The target was a tetratricopeptide repeat protein from Pseudomonadota.

Target sequence: MTQGKIADILQARGQLEEALRIRTEELPVYERLGDVRSKAVTQGKIADILQARGQLEEALRIRTEEELPVYERLGDVRELLVCRAKIALNLLARKAPDDRQPANILLCLALAEAQRLGLPEAGQIAQILNHFEMDCGGAPLQPSGTANADQ

Starting nanobody, numbered sequentially along the chain: QVQLQESGGGLVMTGGSLRLSCAVSGRTVVLFLMAWFRQAPGKEREFVSGMNVLTGRTYSADSVKDRFTISRDKTKNTVYLQMNSLKPEDTAVYYCAASTRSVAYGYNRPGAYDYWGQGTQVTVSS

In silico complex, binder last:
């Protein structure tokens, strides 16, 4: 059983401190290997644990500063849409009214990409939008950095 | 379409203070980074101070980190640059910039930013 699978099991059992320790010890291994994708994925799993522990600001820092930039650089569309949805949930967990609009935009971007790719995440994202009483206004959204001539 | 509008520039004596404002409008995307850049005559545009607008974490060039503070008012959708202890070498056109990309490694490079304001002149006299 790999260390990553051990940490997944520990997190599911609520043993968040030990899961966090294992994930944190994985980071220097990926850094030495130059494996920027695995490092970003591991950072995302660390952020999931931190958010579960109530450390919302550090989780958000990792997702926006350590994880998302890597997926943008690599063009990893699936990881990018998942990360955007997780950032939105992180913002909503802070329960600040000003976070609602950016969270809604990120969920709608993630939904559009998941639908375009036929991914099961589309259903999960739609349920999140319904739970928070959000919608996407029916208009198509564009990813960052892509110009769109709105119709 | 994001629009950025700077204000607050002007003439000030050495040792004085100014507060620049950058009003953000037309938001249909999430901005991850906002920053202030400046450009003196004959020089390249250089990074001054920036912010991860979702977390509030700030970054500043070493030359200004003890004198300039970036901040944000979410309710007014406005980013500020408080400039204290101004020196003649701070004379420049100051630009507000914003990015819809999360480019933490390149936050100090103009190419990281998708939107730019028109600039506001700051002149520090002896």
């Amino acid at each position: 059983m790999t260390q990553g699978k051990i940490a997944d099991i520990l997190q599911a059992r609520g043993q968040l401190e030990e899961a966090l320790r294992i994930r944190t010890e994985e980071l220097p291994v990926y850094e030495r290997l130059g494996d920027v994708r695995s490092k970003a994925v591991t950072q995302g799993k660390i952020a999931d644990i931190l958010q579960a522990r109530g450390q919302l600001e550090e989780a958000l820092r990792i997702r926006t500063e350590e994880e998302l930039p890597v997926y943008e650089r690599l063009g990893d569309v699936r990881e990018l849409l998942v990360c955007r949805a997780k950032i939105a949930l992180n913002l909503l967990a802070r329960k600040a009214p000003d976070d609602r609009q950016p969270a809604n935009i990120l969920l709608c971007l993630a939904l559009a990409e998941a639908q375009r790719l036929g991914l099961p995440e589309a259903g999960q994202i739609a349920q999140i939008l319904n739970h928070f009483e959000m919608d996407c206004g029916g208009a198509p959204l564009q990813p960052s950095g892509t110009a769109n001539a709105d119709q | 379409q994001v629009q950025l509008q700077e204000s607050g520039g002007g003439l000030v004596m050495t040792g004085g203070s100014l507060r620049l404002s950058c009003a953000v409008s037309g938001r249909t995307v999430v901005l991850f980074l906002m920053a202030w850049f400046r450009q003196a005559p004959g020089k390249e545009r250089e990074f001054v101070s920036g912010m991860n607008v979702l977390t509030g974490r700030t970054y500043s060039a070493d030359s200004v980190k003890d004198r300039f503070t970036i901040s944000r008012d979410k309710t007014k959708n406005t980013v500020y640059l408080q400039m204290n202890s101004l020196k003649p070498e701070d004379t420049a056109v100051y630009y507000c910039a914003a990015s819809t990309r999360s480019v933490a490694y390149g936050y100090n490079r103009p190419g990281a930013y998708d939107y730019w304001g028109q600039g506001t002149q700051v002149t520090v006299s002896s």

All structures here were computed, and every effect on binding is a prediction drawn from the modelled interface, not a measurement.

## Candidate 1: F32D and S102D

The edits F32D and S102D sharply reduced predicted binding, and were dropped. In the starting nanobody, F32 of CDR1 lay against target T64, L68 and L106, while S102 of CDR3 met target L68 and P69 and made a backbone hydrogen bond to E72. The candidate could not be placed reliably on the target. Charged aspartates probably suited this largely nonpolar surface poorly, though either edit could have caused the loss.

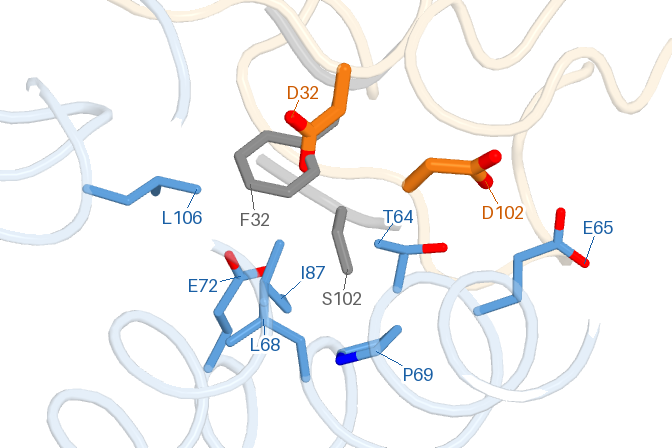
F32D and S102D laid onto the earlier pose near target T64, L68, P69, E72 and L106, with old side chains gray, new ones orange and target residues blue. Each close-up shows one of several predicted models, with close polar atoms joined by dashes; the description keeps to bonds found in a majority of the models.

## Candidate 2: S102A and V103A

With S102A and V103A in CDR3, predicted affinity was higher, and this candidate became the running best. A102 kept the serine's contacts with target L68 and P69 and its backbone hydrogen bond to E72, so the hydroxyl appeared dispensable. V103 had made no consistent contact, whereas A103 grazed target P69 and E72. Smaller side chains may have let the loop settle closer, but neither edit was tested alone.

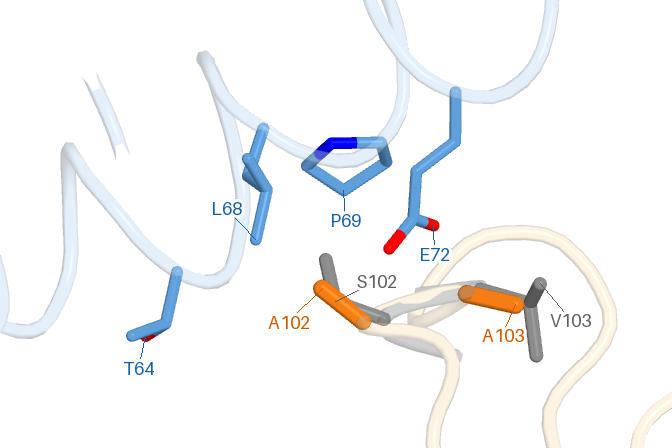
S102A and V103A beside target T64, L68, P69 and E72.

## Candidate 3: R57P and Y59N

Predicted binding fell steeply with the CDR2 edits R57P and Y59N, which were not kept. Both original residues had engaged target E65: R57 through a salt bridge, despite lying near the positive target R61, and Y59 through a hydrogen bond. No dependable model of the complex emerged. Proline removes the charge and constrains the backbone, and asparagine has less reach than tyrosine, so E65 may have lost both partners.

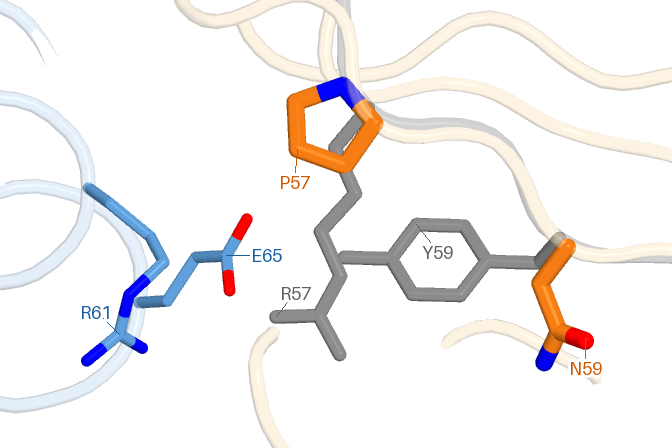
R57P and Y59N laid onto the earlier pose near target R61 and E65.

## Candidate 4: A104G

A104G in CDR3 improved predicted binding and was carried into the running best. The alanine had rested against target E65, while the glycine only brushed E65 and P69. Elsewhere, framework K74 was no longer close to the like charge of target R94. Losing a methyl group may have eased crowding or freed the loop's backbone, and reduced repulsion may also have helped.

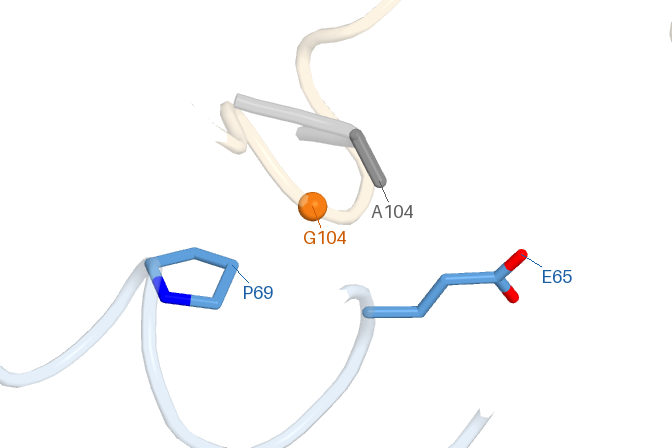
A104G beside target E65 and P69.

## Candidate 5: L54N

L54N in CDR2 gave a much lower predicted affinity and was set aside. L54 had made a backbone hydrogen bond to target R94, but with asparagine the binding arrangement became uncertain. That bond does not directly involve the side chain, so it cannot explain the result by itself. The leucine's nonpolar character and shape probably helped seat the loop.

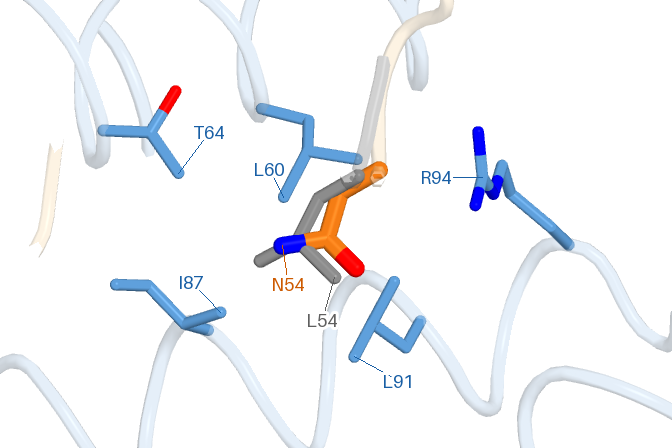
L54N laid onto the earlier pose near target L60, T64, I87, L91 and R94.

## Candidate 6: L54Y

At the same position, L54Y greatly reduced predicted binding, so leucine stayed. The tyrosine preserved the backbone hydrogen bond to target R94 and reached target L91 and P102, but the nanobody sat differently on the target. The large ring may have fitted only at the expense of the rest of the interface. Added local contacts did not make a better design.

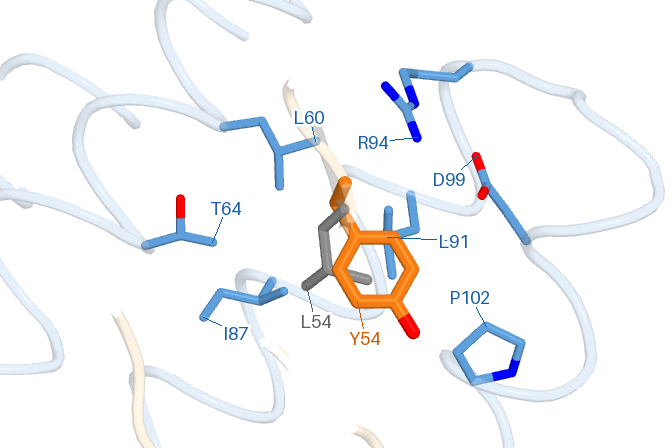
L54Y among target L60, T64, I87, L91, R94 and P102.

## Candidate 7: V30I

Predicted affinity was lower with V30I in CDR1, and the running best stood. Isoleucine touched the same target residues as valine, namely P102, I105 and L106. However, the binder's F32 lost its contact with target L106. One extra carbon may have been enough to nudge this neighbor off the nonpolar patch the two shared.

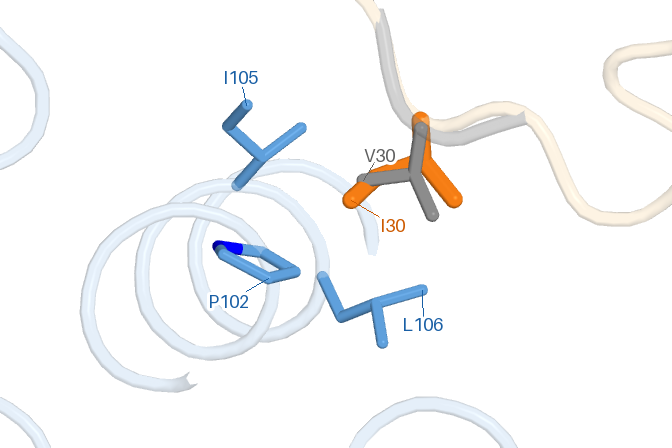
V30I against target P102, I105 and L106.

## Candidate 8: T28R and L54I

Pairing T28R in CDR1 with L54I in CDR2 reduced predicted binding, and neither edit was retained. Position 28 traded target I105 for Q101, while I54 contacted target T64 and lacked leucine's backbone hydrogen bond to R94. The nanobody changed position, bringing its F32 against target I87 but its K74 back near target R94. The lost bond and renewed repulsion were plausible costs, though the two edits could not be judged separately.

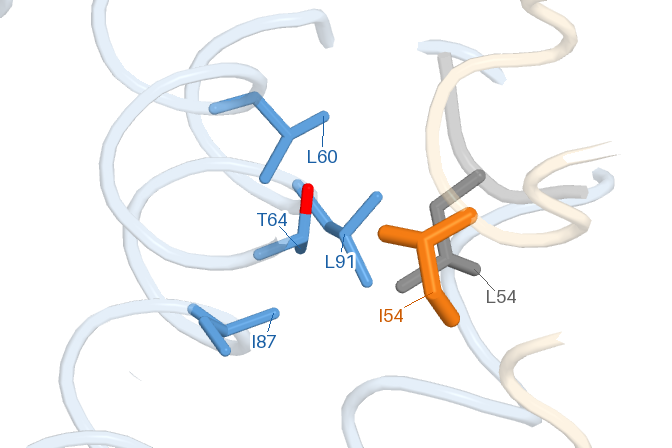
L54I near target L60, T64, I87 and L91.

## Candidate 9: V30S

V30S was rejected after a large drop in predicted affinity. Serine still met target I105 and L106 but lost valine's contact with P102, and the binder's K74 again approached target R94. A small polar group probably covered this hydrophobic patch poorly. Taken with V30I, the result suggested that the site called for a nonpolar side chain of just about valine's size.

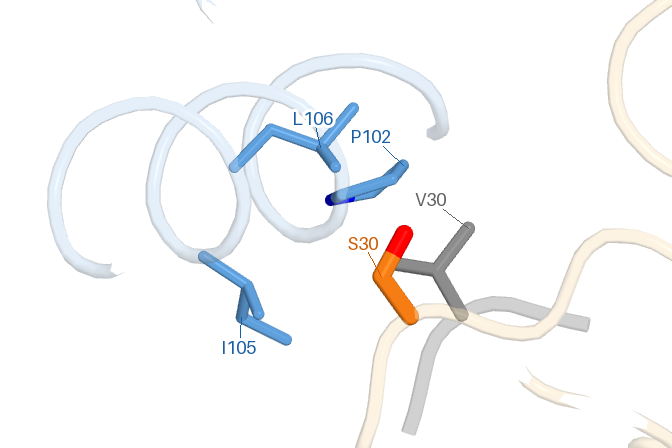
V30S beside target P102, I105 and L106.

## Candidate 10: T100S

T100S in CDR3 left predicted binding essentially unchanged and was not adopted. The threonine had only skimmed target E72, and the serine had no regular partner on the target. Elsewhere, the binder's T55 picked up a contact with target R61. The methyl group at position 100 seemed to matter little in this design.

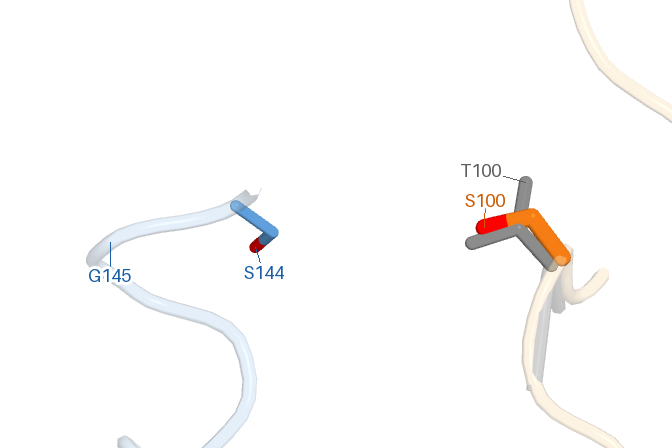
T100S near target S144 and G145.

## Candidate 11: V29H and R101E

Together, V29H in CDR1 and R101E in CDR3 made predicted affinity far lower, and both were discarded. V29 had lightly touched target I105, and R101 had lain against target E72. The candidate yielded no trustworthy placement. Reversing a positive charge next to a glutamate would be expected to cause repulsion, although the bulkier histidine could also have contributed.

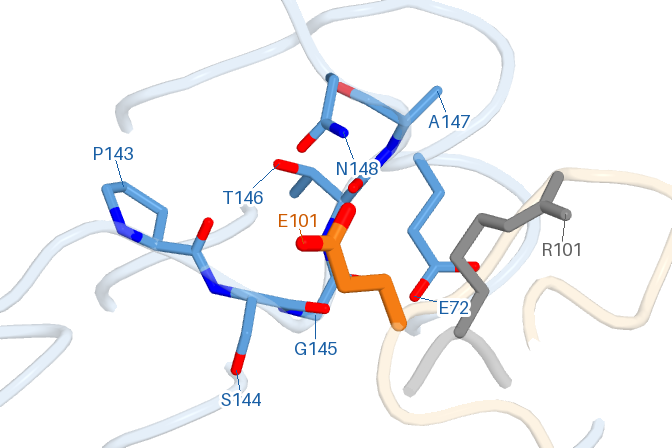
R101E laid onto the earlier pose near target E72 and the stretch from P143 to N148.

## Candidate 12: A102L and D114W

The CDR3 edits A102L and D114W severely reduced predicted binding, leaving the running best as it was. A102 had sat against target L68 and P69 with its backbone bonded to E72, whereas D114 had no persistent target contact. The resulting complex was too uncertain to interpret. Leucine may have been too large for the alanine's place, but tryptophan might equally have disturbed the loop from a distance.

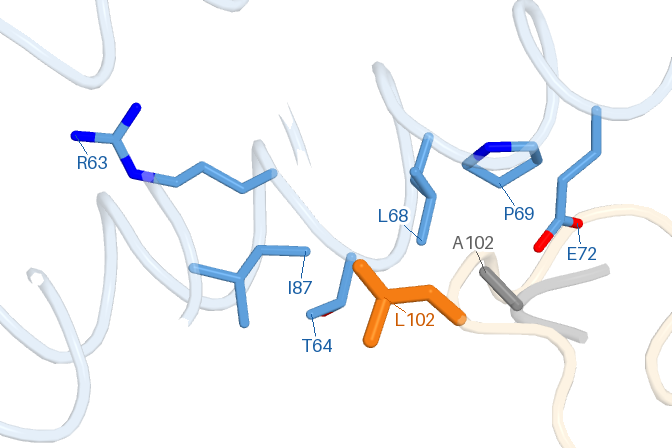
A102L laid onto the earlier pose near target T64, L68, P69, E72 and I87.

## Candidate 13: T28I and A102I

Predicted affinity was far lower with T28I and A102I, so neither went forward. I28 met target Q101 in place of I105. I102 retained the contact with target P69 but lost both L68 and the backbone hydrogen bond to E72. A branched side chain may have held CDR3 away from the helix. This agreed with the leucine candidate, although each included a second edit.

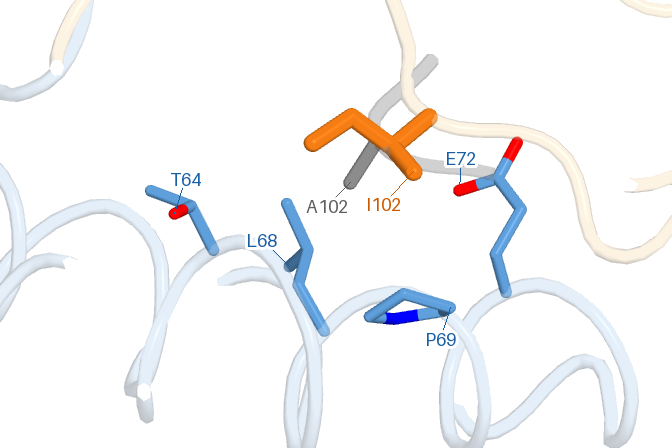
A102I beside target T64, L68, P69 and E72.

## Candidate 14: T100N and R101K

T100N and R101K in CDR3 reduced predicted binding and were left behind. N100 gave up threonine's faint contact with target E72, and K101 only just reached that glutamate, against which arginine had rested. The binder's F32 also lost target L106, and its K74 drew near target R94. Keeping the positive charge was not enough in this pair, perhaps because lysine lacks arginine's reach and broad, flat end.

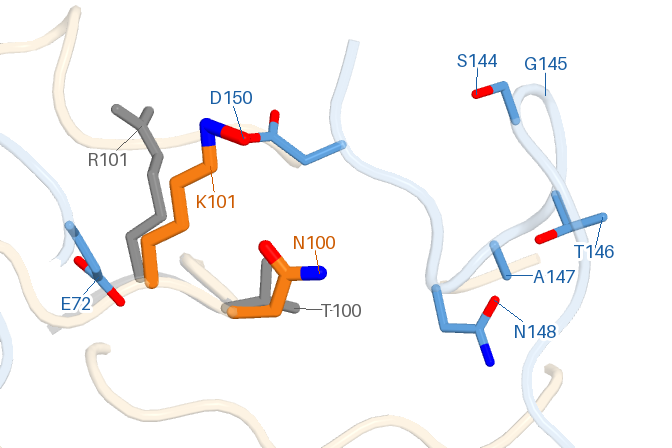
R101K and T100N near target E72, S144 to N148, and D150.

## Candidate 15: N52Y

With N52Y in CDR2, predicted affinity stayed about level, and the running best was retained. The asparagine had hydrogen-bonded to target T64 and E65. Tyrosine instead leaned against E65, and the nanobody's placement altered. The ring's contact may have offset the lost bonds, suggesting that this position had room for a larger residue.

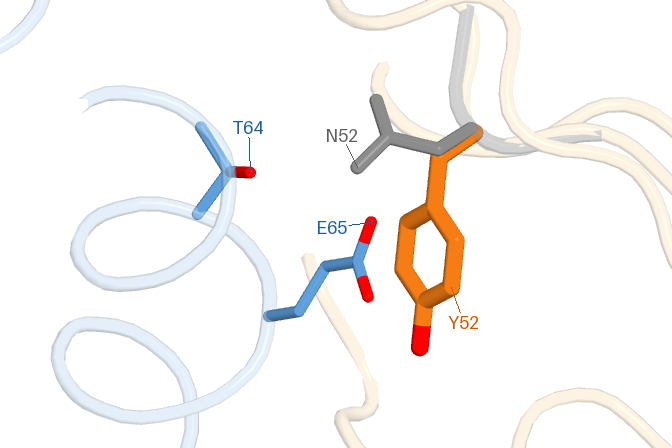
N52Y beside target T64 and E65.

## Candidate 16: N52R and N108P

The combination of N52R in CDR2 and N108P in CDR3 improved predicted binding and became the running best. R52 exchanged asparagine's hydrogen bonds to target T64 and E65 for close contact and a salt bridge with E65. Position 108 made no sustained target contact before or after. The salt bridge was the more visible explanation, but proline may have helped by stiffening CDR3, and neither edit was tried alone.

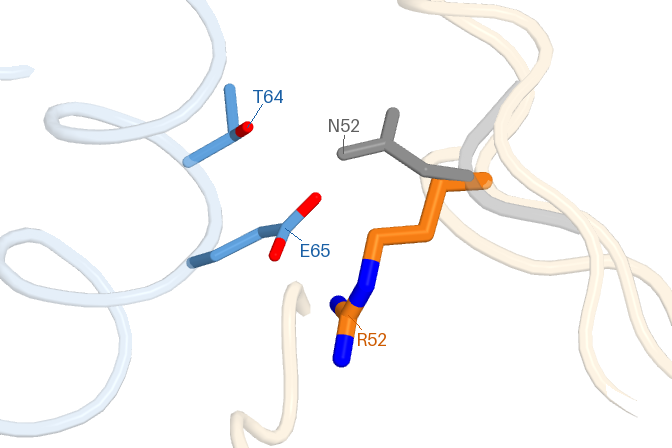
N52R beside target T64 and E65.

## The final design

The best design overall was candidate 16, carrying N52R, S102A, V103A, A104G and N108P. Its interface was modelled with confidence, and its predicted binding was much improved over the start.

Final sequence: QVQLQESGGGLVMTGGSLRLSCAVSGRTVVLFLMAWFRQAPGKEREFVSGMRVLTGRTYSADSVKDRFTISRDKTKNTVYLQMNSLKPEDTAVYYCAASTRAAGYGYPRPGAYDYWGQGTQVTVSS

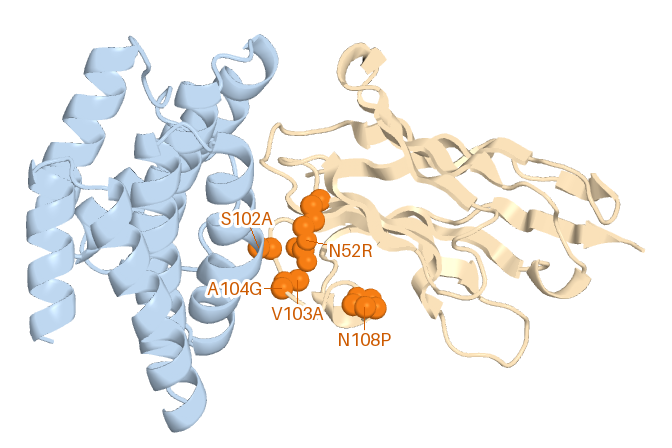
The whole final complex, with the target pale blue, the binder pale orange and side chains that differ from the start as orange spheres.

## What the target wanted from a binder

The predictions favored closely fitted nonpolar side chains over the target's hydrophobic surface. Binder V30 covered target P102, I105 and L106, F32 covered T64, L68 and L106, and L54 met L91 while its backbone bonded to R94. Valine at 30 and leucine at 54 did better than either the larger or the polar replacements tested singly.

Around the target's glutamates, the predictions favored positive charges and hydrogen bond donors. Target E65 formed salt bridges with binder R52 and R57 and a hydrogen bond with Y59, while target E72 lay against binder R101.

In CDR3, small residues were preferred at positions 102 to 104. A102 fitted against target L68 and P69, the backbones of A102 and A103 bonded to target E72, and glycine outperformed alanine at 104.

The predictions argued against extra bulk at binder positions 30 and 54, polar groups in their place, and arrangements bringing binder K74 near target R94. On the weaker evidence of paired edits, they also disfavored acidic residues at 32, 101 or 102, large side chains at 102, and the joint loss of R57 and Y59.